# Mutating a minibinder against an MqsR family toxin

The target is a bacterial MqsR family toxin from a type II toxin-antitoxin system.

Target sequence: MGATYDLGLIKSLVAQNRYLITKSAMQTALEIGFDDVDIIECIVEELAESHFYKTMPAIMAKAVGLWQDVYRIYFRSQHVYLKLQINAQTKAVIISFKEDTSLH

Starting binder, 87 residues: SPKMSNKELAKEMEKFKKEMEKNYPADFEVFRAYFETIIKSLKEGKSLKYVMELLEGLLEHMKGQPYLPKEVKDKLKEFMKAVKASM

The site includes a largely polar stretch of the target from T22 to E31, a hydrophobic patch of A58, I59, M60, V64 and L66, and strand residues such as L20, Q85, N87 and I95. The binder meets it mainly through helices 2 and 3 and the following loop.

All structures and changes in binding described here are predictions, not measurements. Each candidate is built from the baseline, the best design so far, and compared with it.

## 1. D27Y/Y67K

Problem: What happens when D27Y in helix 2 is combined with Y67K in the loop after helix 3?

Solution: The pair is computed to be strongly unfavorable. In the baseline, binder D27 hydrogen-bonds to the backbone of target K23, while binder Y67 lies along that target helix and bonds to its E31. The candidate cannot be placed reliably, so its contacts are unknown, and neither mutation can be singled out.

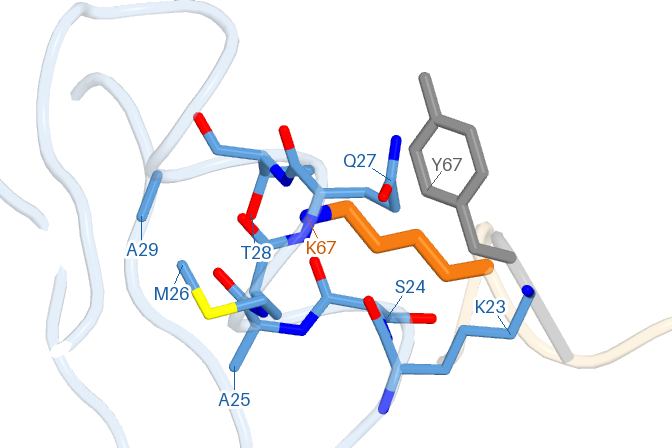
Y67K overlaid on the baseline pose beside target K23 through A29, with the old side chain gray, the new one orange and target residues blue. Each close-up shows one of several predicted models, with close polar atoms joined by dashes; the text goes by what most predictions agree on, which may be fewer bonds.

## 2. L54S/L68F

Problem: How does the binder fare with L54S in helix 3 and L68F in the following loop?

Solution: Computed binding goes down sharply. Binder L54 rests against target M60, a hydrophobic contact that small, polar serine does not keep. F68 loses leucine's faint contact with target S24, and binder E29 loses its hydrogen bonds to target Q85 and N87. Either mutation could be responsible.

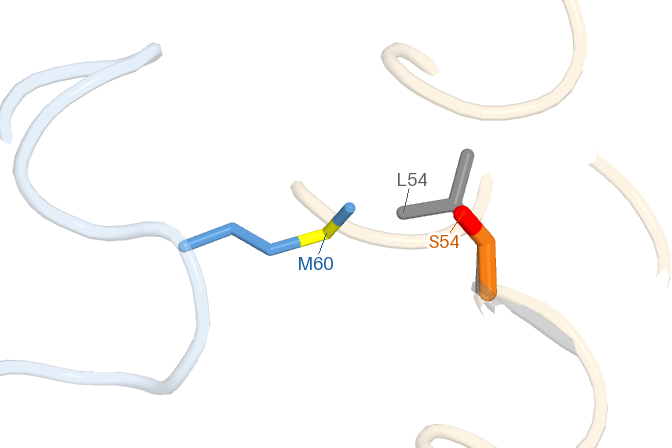
L54S near target M60, with the old binder overlaid on the new pose.

## 3. G57A

Problem: What does G57A, an added methyl group in helix 3, do?

Solution: The calculation favors it. Glycine only grazes target I59, whereas alanine sits against both I59 and M60. The methyl probably fills a small hydrophobic gap and may steady the helix. G57A joins the baseline.

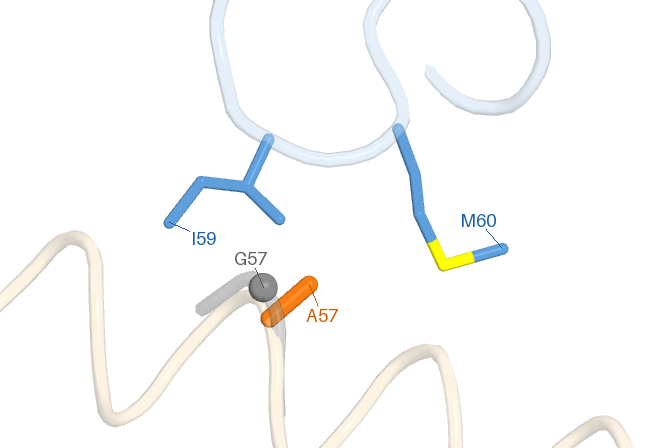
G57A beside target I59 and M60.

## 4. Q65F

Problem: What is the effect of Q65F in the loop after helix 3?

Solution: It is strongly disfavored by the calculation. Binder Q65 hydrogen-bonds to target T22 and the backbone of target I95. Phenylalanine contacts target S24 and I95 but can form neither bond, suggesting that nonpolar bulk is a poor substitute for the amide here.

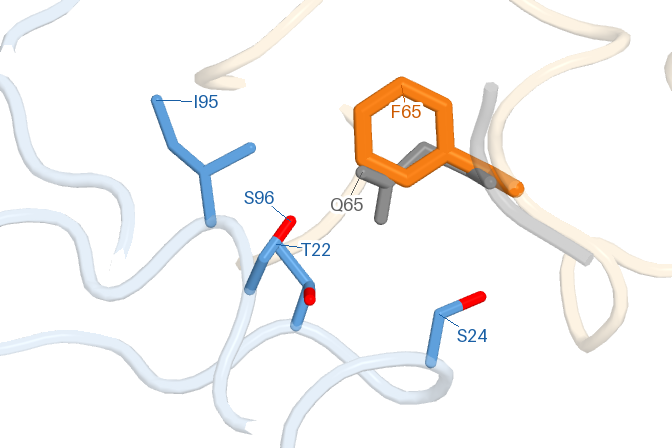
Q65F with target T22, S24, I95 and S96.

## 5. E60D

Problem: Does E60D, which shortens an acidic side chain in helix 3, make a difference?

Solution: Computed binding is essentially unchanged. Glutamate leans on target I59 and aspartate scarcely reaches it, so this contact seems to matter little. The baseline keeps E60.

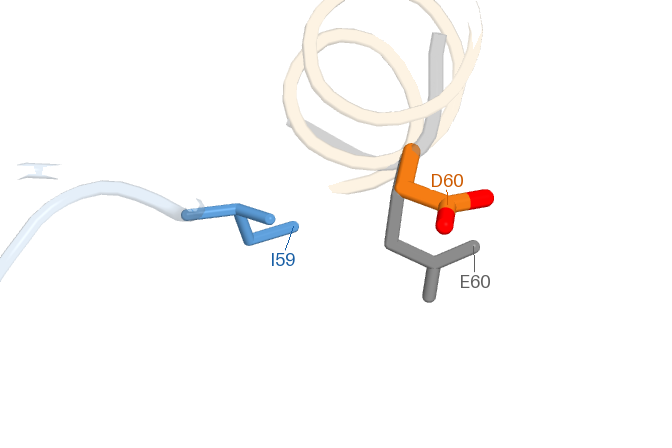
E60D beside target I59.

## 6. Y50F/L68F

Problem: What follows from Y50F in helix 3 together with the loop mutation L68F?

Solution: Computed binding falls a long way. Binder F50 makes fuller contact with target M60 than tyrosine does, but F68 finds no stable partner on the target. Binder Y24 and D27 also stop nestling against target K23. These losses may outweigh the gain, though the separate effects of the mutations are unresolved.

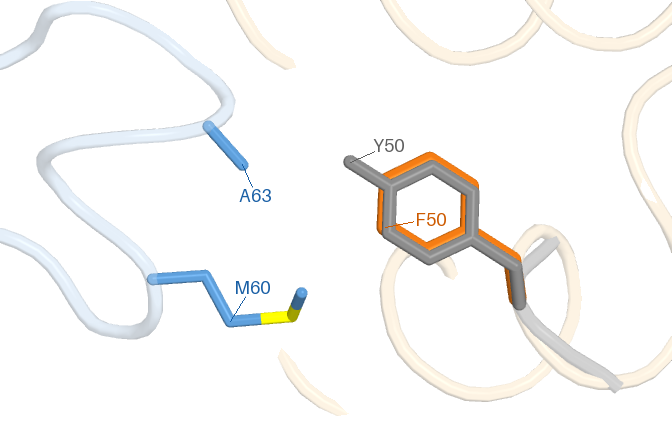
Y50F near target M60 and A63.

## 7. Y24D/A33P

Problem: How do Y24D, in the loop before helix 2, and A33P, within that helix, act together?

Solution: They are computed to be favorable. Binder D24 replaces tyrosine's packing against target K23 with a salt bridge, pairing opposite charges. Binder P33 keeps alanine's contact with target V64 and also reaches L66, plausibly because its ring offers more nonpolar surface. Either or both may help, and both enter the baseline.

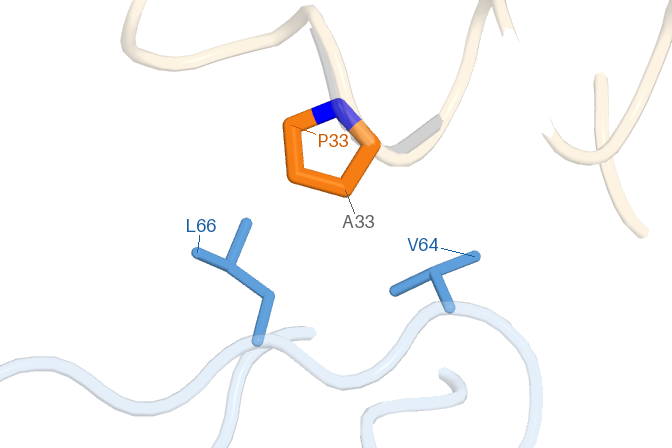
A33P beside target V64 and L66.

## 8. A26G/Y67G

Problem: What comes of two glycines, A26G in helix 2 and Y67G in the loop after helix 3?

Solution: The calculation heavily disfavors the pair. Binder position 26 only skims the target before and after. Y67G, however, gives up packing along target S24, Q27 and T28 and hydrogen bonds to S24 and E31. That is the likelier cause, although either glycine could also loosen the backbone.

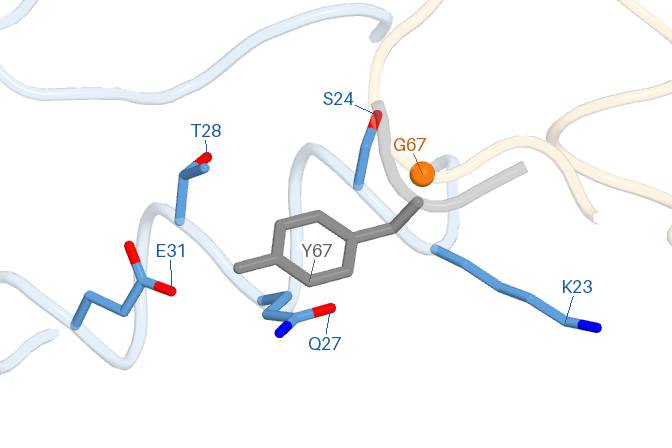
Y67G with target K23, S24, Q27, T28 and E31.

## 9. D24Q

Problem: How does D24Q, a neutral amide in the loop before helix 2, compare?

Solution: Computed binding goes down. The salt bridge to target K23 disappears, and glutamine makes no lasting target contact. This single mutation supports the inference that negative charge is useful at binder position 24.

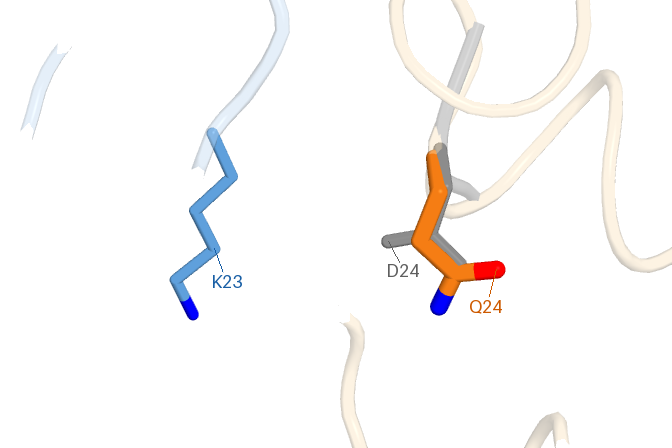
D24Q near target K23.

## 10. E29Q

Problem: What happens when E29Q removes a charge from helix 2 while preserving size?

Solution: The change is computed to be unfavorable. Glutamine still touches target L20 and hydrogen-bonds to target N87, but the bond from its backbone to target Q85 is gone. Binder P33 also loses target L66, so a small shift of the helix may be involved.

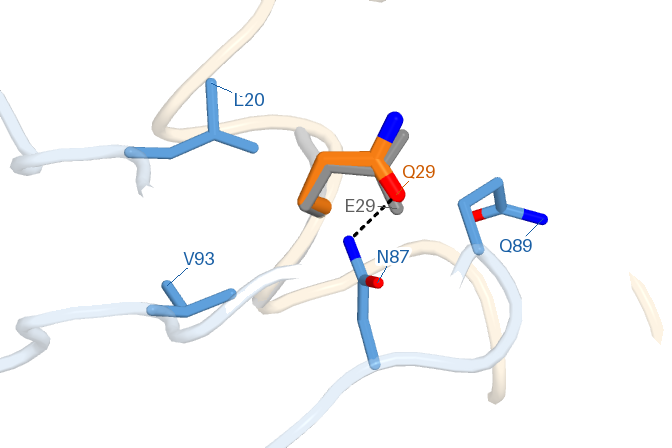
E29Q with target L20, N87, Q89 and V93.

## 11. Y67N

Problem: What does Y67N, a smaller polar residue in the loop after helix 3, do?

Solution: Computed binding drops steeply. Asparagine hydrogen-bonds to target Q27 but gives up tyrosine's broad contact with the target helix and its bonds to target S24 and E31. Binder Q65 also loses its bond to the target I95 backbone. The ring's surface and reach both appear important.

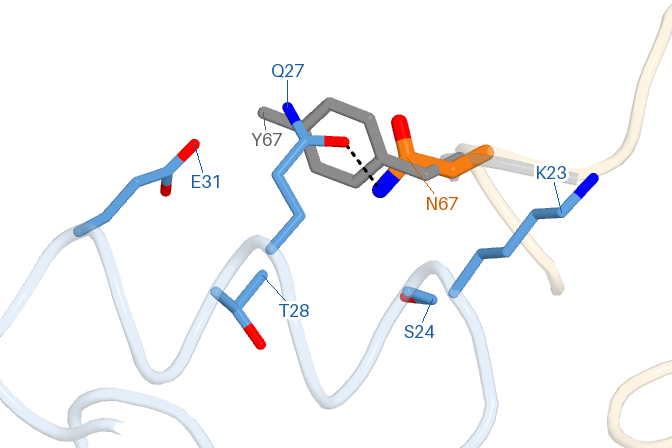
Y67N with target K23, S24, Q27, T28 and E31.

## 12. P33V/L54M

Problem: How do two nonpolar exchanges, P33V in helix 2 and L54M in helix 3, fare?

Solution: This candidate is disfavored by the calculation. Valine retains proline's contacts with target V64 and L66, but binder M54 only brushes target M60, against which leucine packs. A poorer fit at position 54 is plausible, though P33V may contribute.

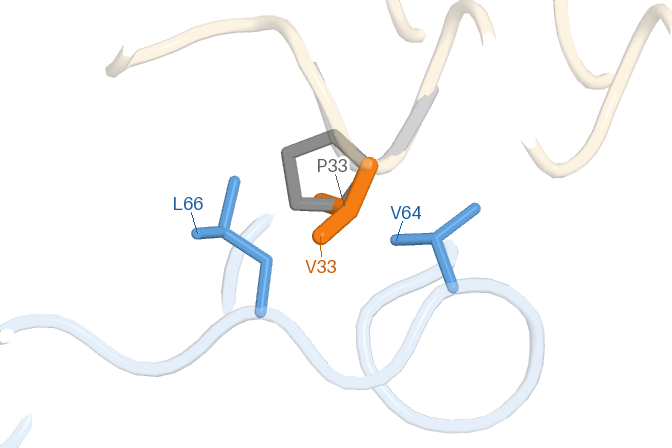
P33V beside target V64 and L66.

## 13. D27H

Problem: What is the result of D27H in helix 2?

Solution: It is computed to be highly unfavorable. Histidine stays against target T22 and K23 but hydrogen-bonds to target S24 in place of the K23 backbone. Binder D24 loses its salt bridge, and binder Q65 trades its bonds to target T22 and I95 for one to S24. The larger ring seems to disturb a whole polar network.

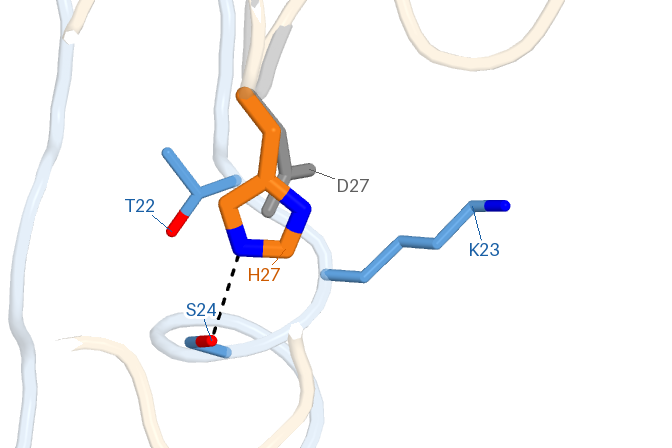
D27H with target T22, K23 and S24.

## 14. Y34H

Problem: How does Y34H, an exchange of rings in helix 2, turn out?

Solution: Computed binding declines. Binder Y34 spans target A58, V64 and L66 and hydrogen-bonds to the target I59 backbone. Histidine keeps only the V64 contact, probably because it is too short and polar to cover this patch.

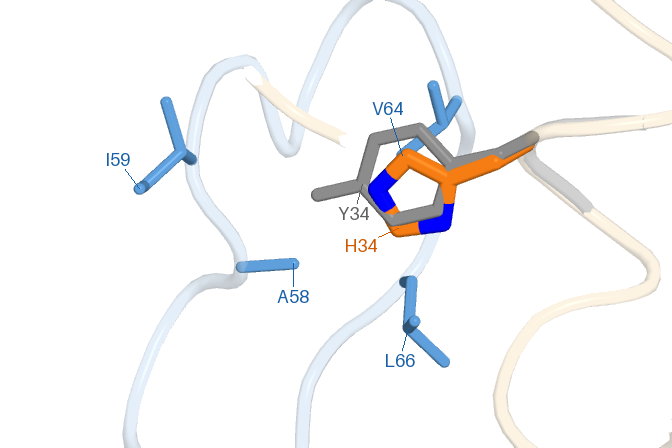
Y34H with target A58, I59, V64 and L66.

## 15. A57M

Problem: What happens when A57M lengthens a side chain in helix 3?

Solution: The calculation disfavors it by a wide margin. Methionine touches target I59 and M60 just as alanine does, but neighboring binder residues lose contacts: E53 with target M60, E60 with target I59, and H61 with target Q68. With alanine ahead of both glycine and methionine, the space apparently suits a small group.

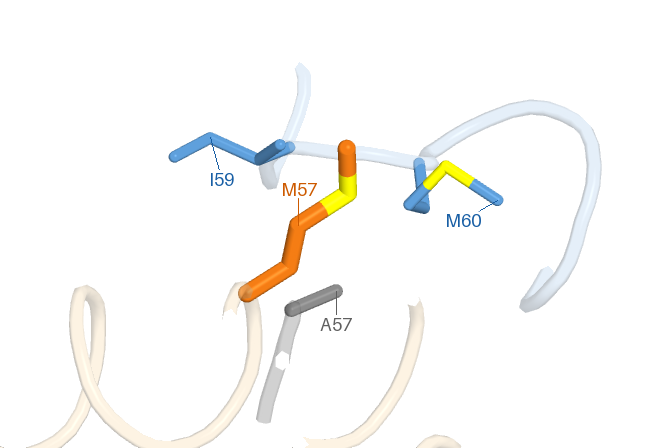
A57M beside target I59 and M60.

## 16. L68Y

Problem: What effect does L68Y have in the loop after helix 3?

Solution: Computed binding goes down greatly. Leucine hardly meets target S24 and tyrosine has no persistent target contact, so direct contacts explain little. Binder Y67 loses its backbone bond to target S24, and binder Y34 and H61 lose target A58. Leucine may help position the loop, which would also fit both candidates containing L68F.

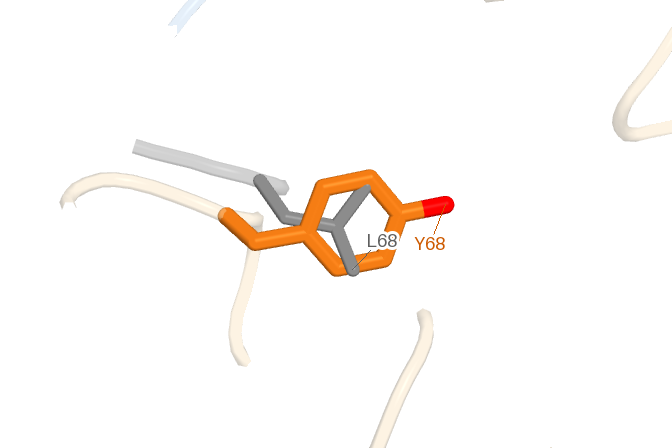
L68Y, with no target residue near enough to be drawn.

## 17. D27S/Y34K

Problem: What follows when helix 2 carries both D27S and Y34K?

Solution: The combination is computed to be very unfavorable. No dependable bound arrangement emerges, so new contacts cannot be described. Binder D27 and Y34 both hydrogen-bond to the target backbone in the baseline. Replacing them may remove two anchors while bringing a charge to the hydrophobic patch.

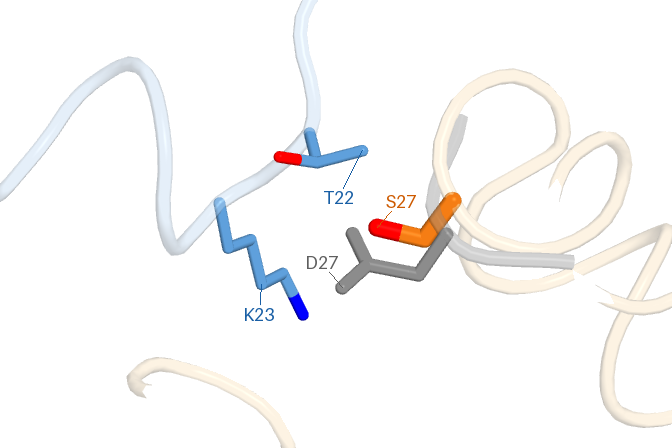
D27S overlaid on the baseline pose beside target T22 and K23.

## 18. H61D

Problem: How does H61D, an acidic residue in helix 3, fare?

Solution: Computed binding goes up. Histidine touches target A58 and hydrogen-bonds to target Q68, whereas aspartate contacts target A58 and I59 and bonds to the I59 backbone. Binder Y34 moves its bond from the backbone of target I59 to that of M60. A short carboxylate readily accepts a hydrogen bond from a backbone NH, which may explain the gain. H61D is carried forward.

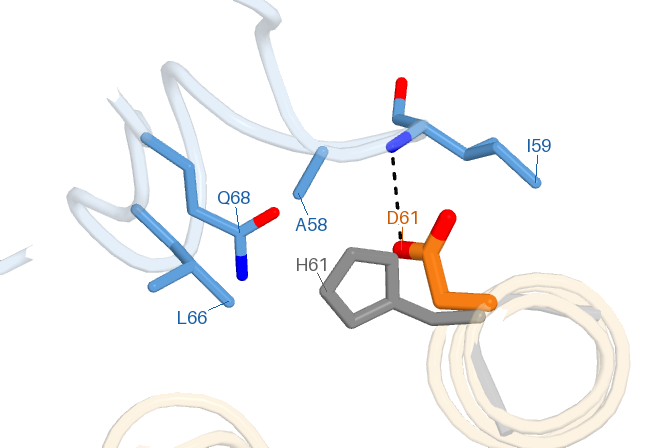
H61D with target A58, I59, L66 and Q68.

## The resulting design

The best design overall carries Y24D/A33P/G57A/H61D and is computed to be far more favorable than the start.

Final sequence: SPKMSNKELAKEMEKFKKEMEKNDPADFEVFRPYFETIIKSLKEGKSLKYVMELLEALLEDMKGQPYLPKEVKDKLKEFMKAVKASM

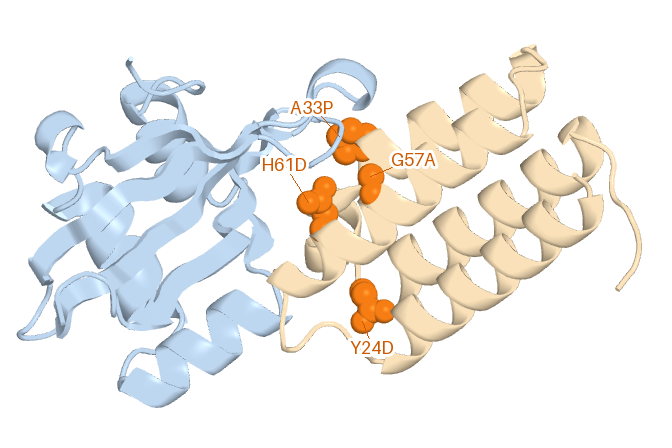
The whole final complex, with the target pale blue, the binder pale orange and the side chains of Y24D/A33P/G57A/H61D as orange spheres.

## What this target wants from a binder

Along the target's polar stretch, the predictions favor a precise network. Binder D24 supplies a negative charge for target K23, compact D27 bonds to that lysine's backbone, and the Q65 amide links target T22 and I95. Binder Y67 lays a ring along the target helix and reaches its E31. Against the target strands, glutamate is preferred to glutamine at binder position 29.

At the hydrophobic patch, the predictions favor closely fitted side chains: tyrosine at binder position 34, alanine at 57, and aspartate at 61 to engage the target backbone. Proline at 33 and leucine at 54 also appear suitable, although that evidence comes only from paired mutations.

The calculations argue against rings at binder positions 27, 65 and 68, a long side chain at 57, smaller replacements for the tyrosines at 34 and 67, and loss of the negative charge at 24 or 29.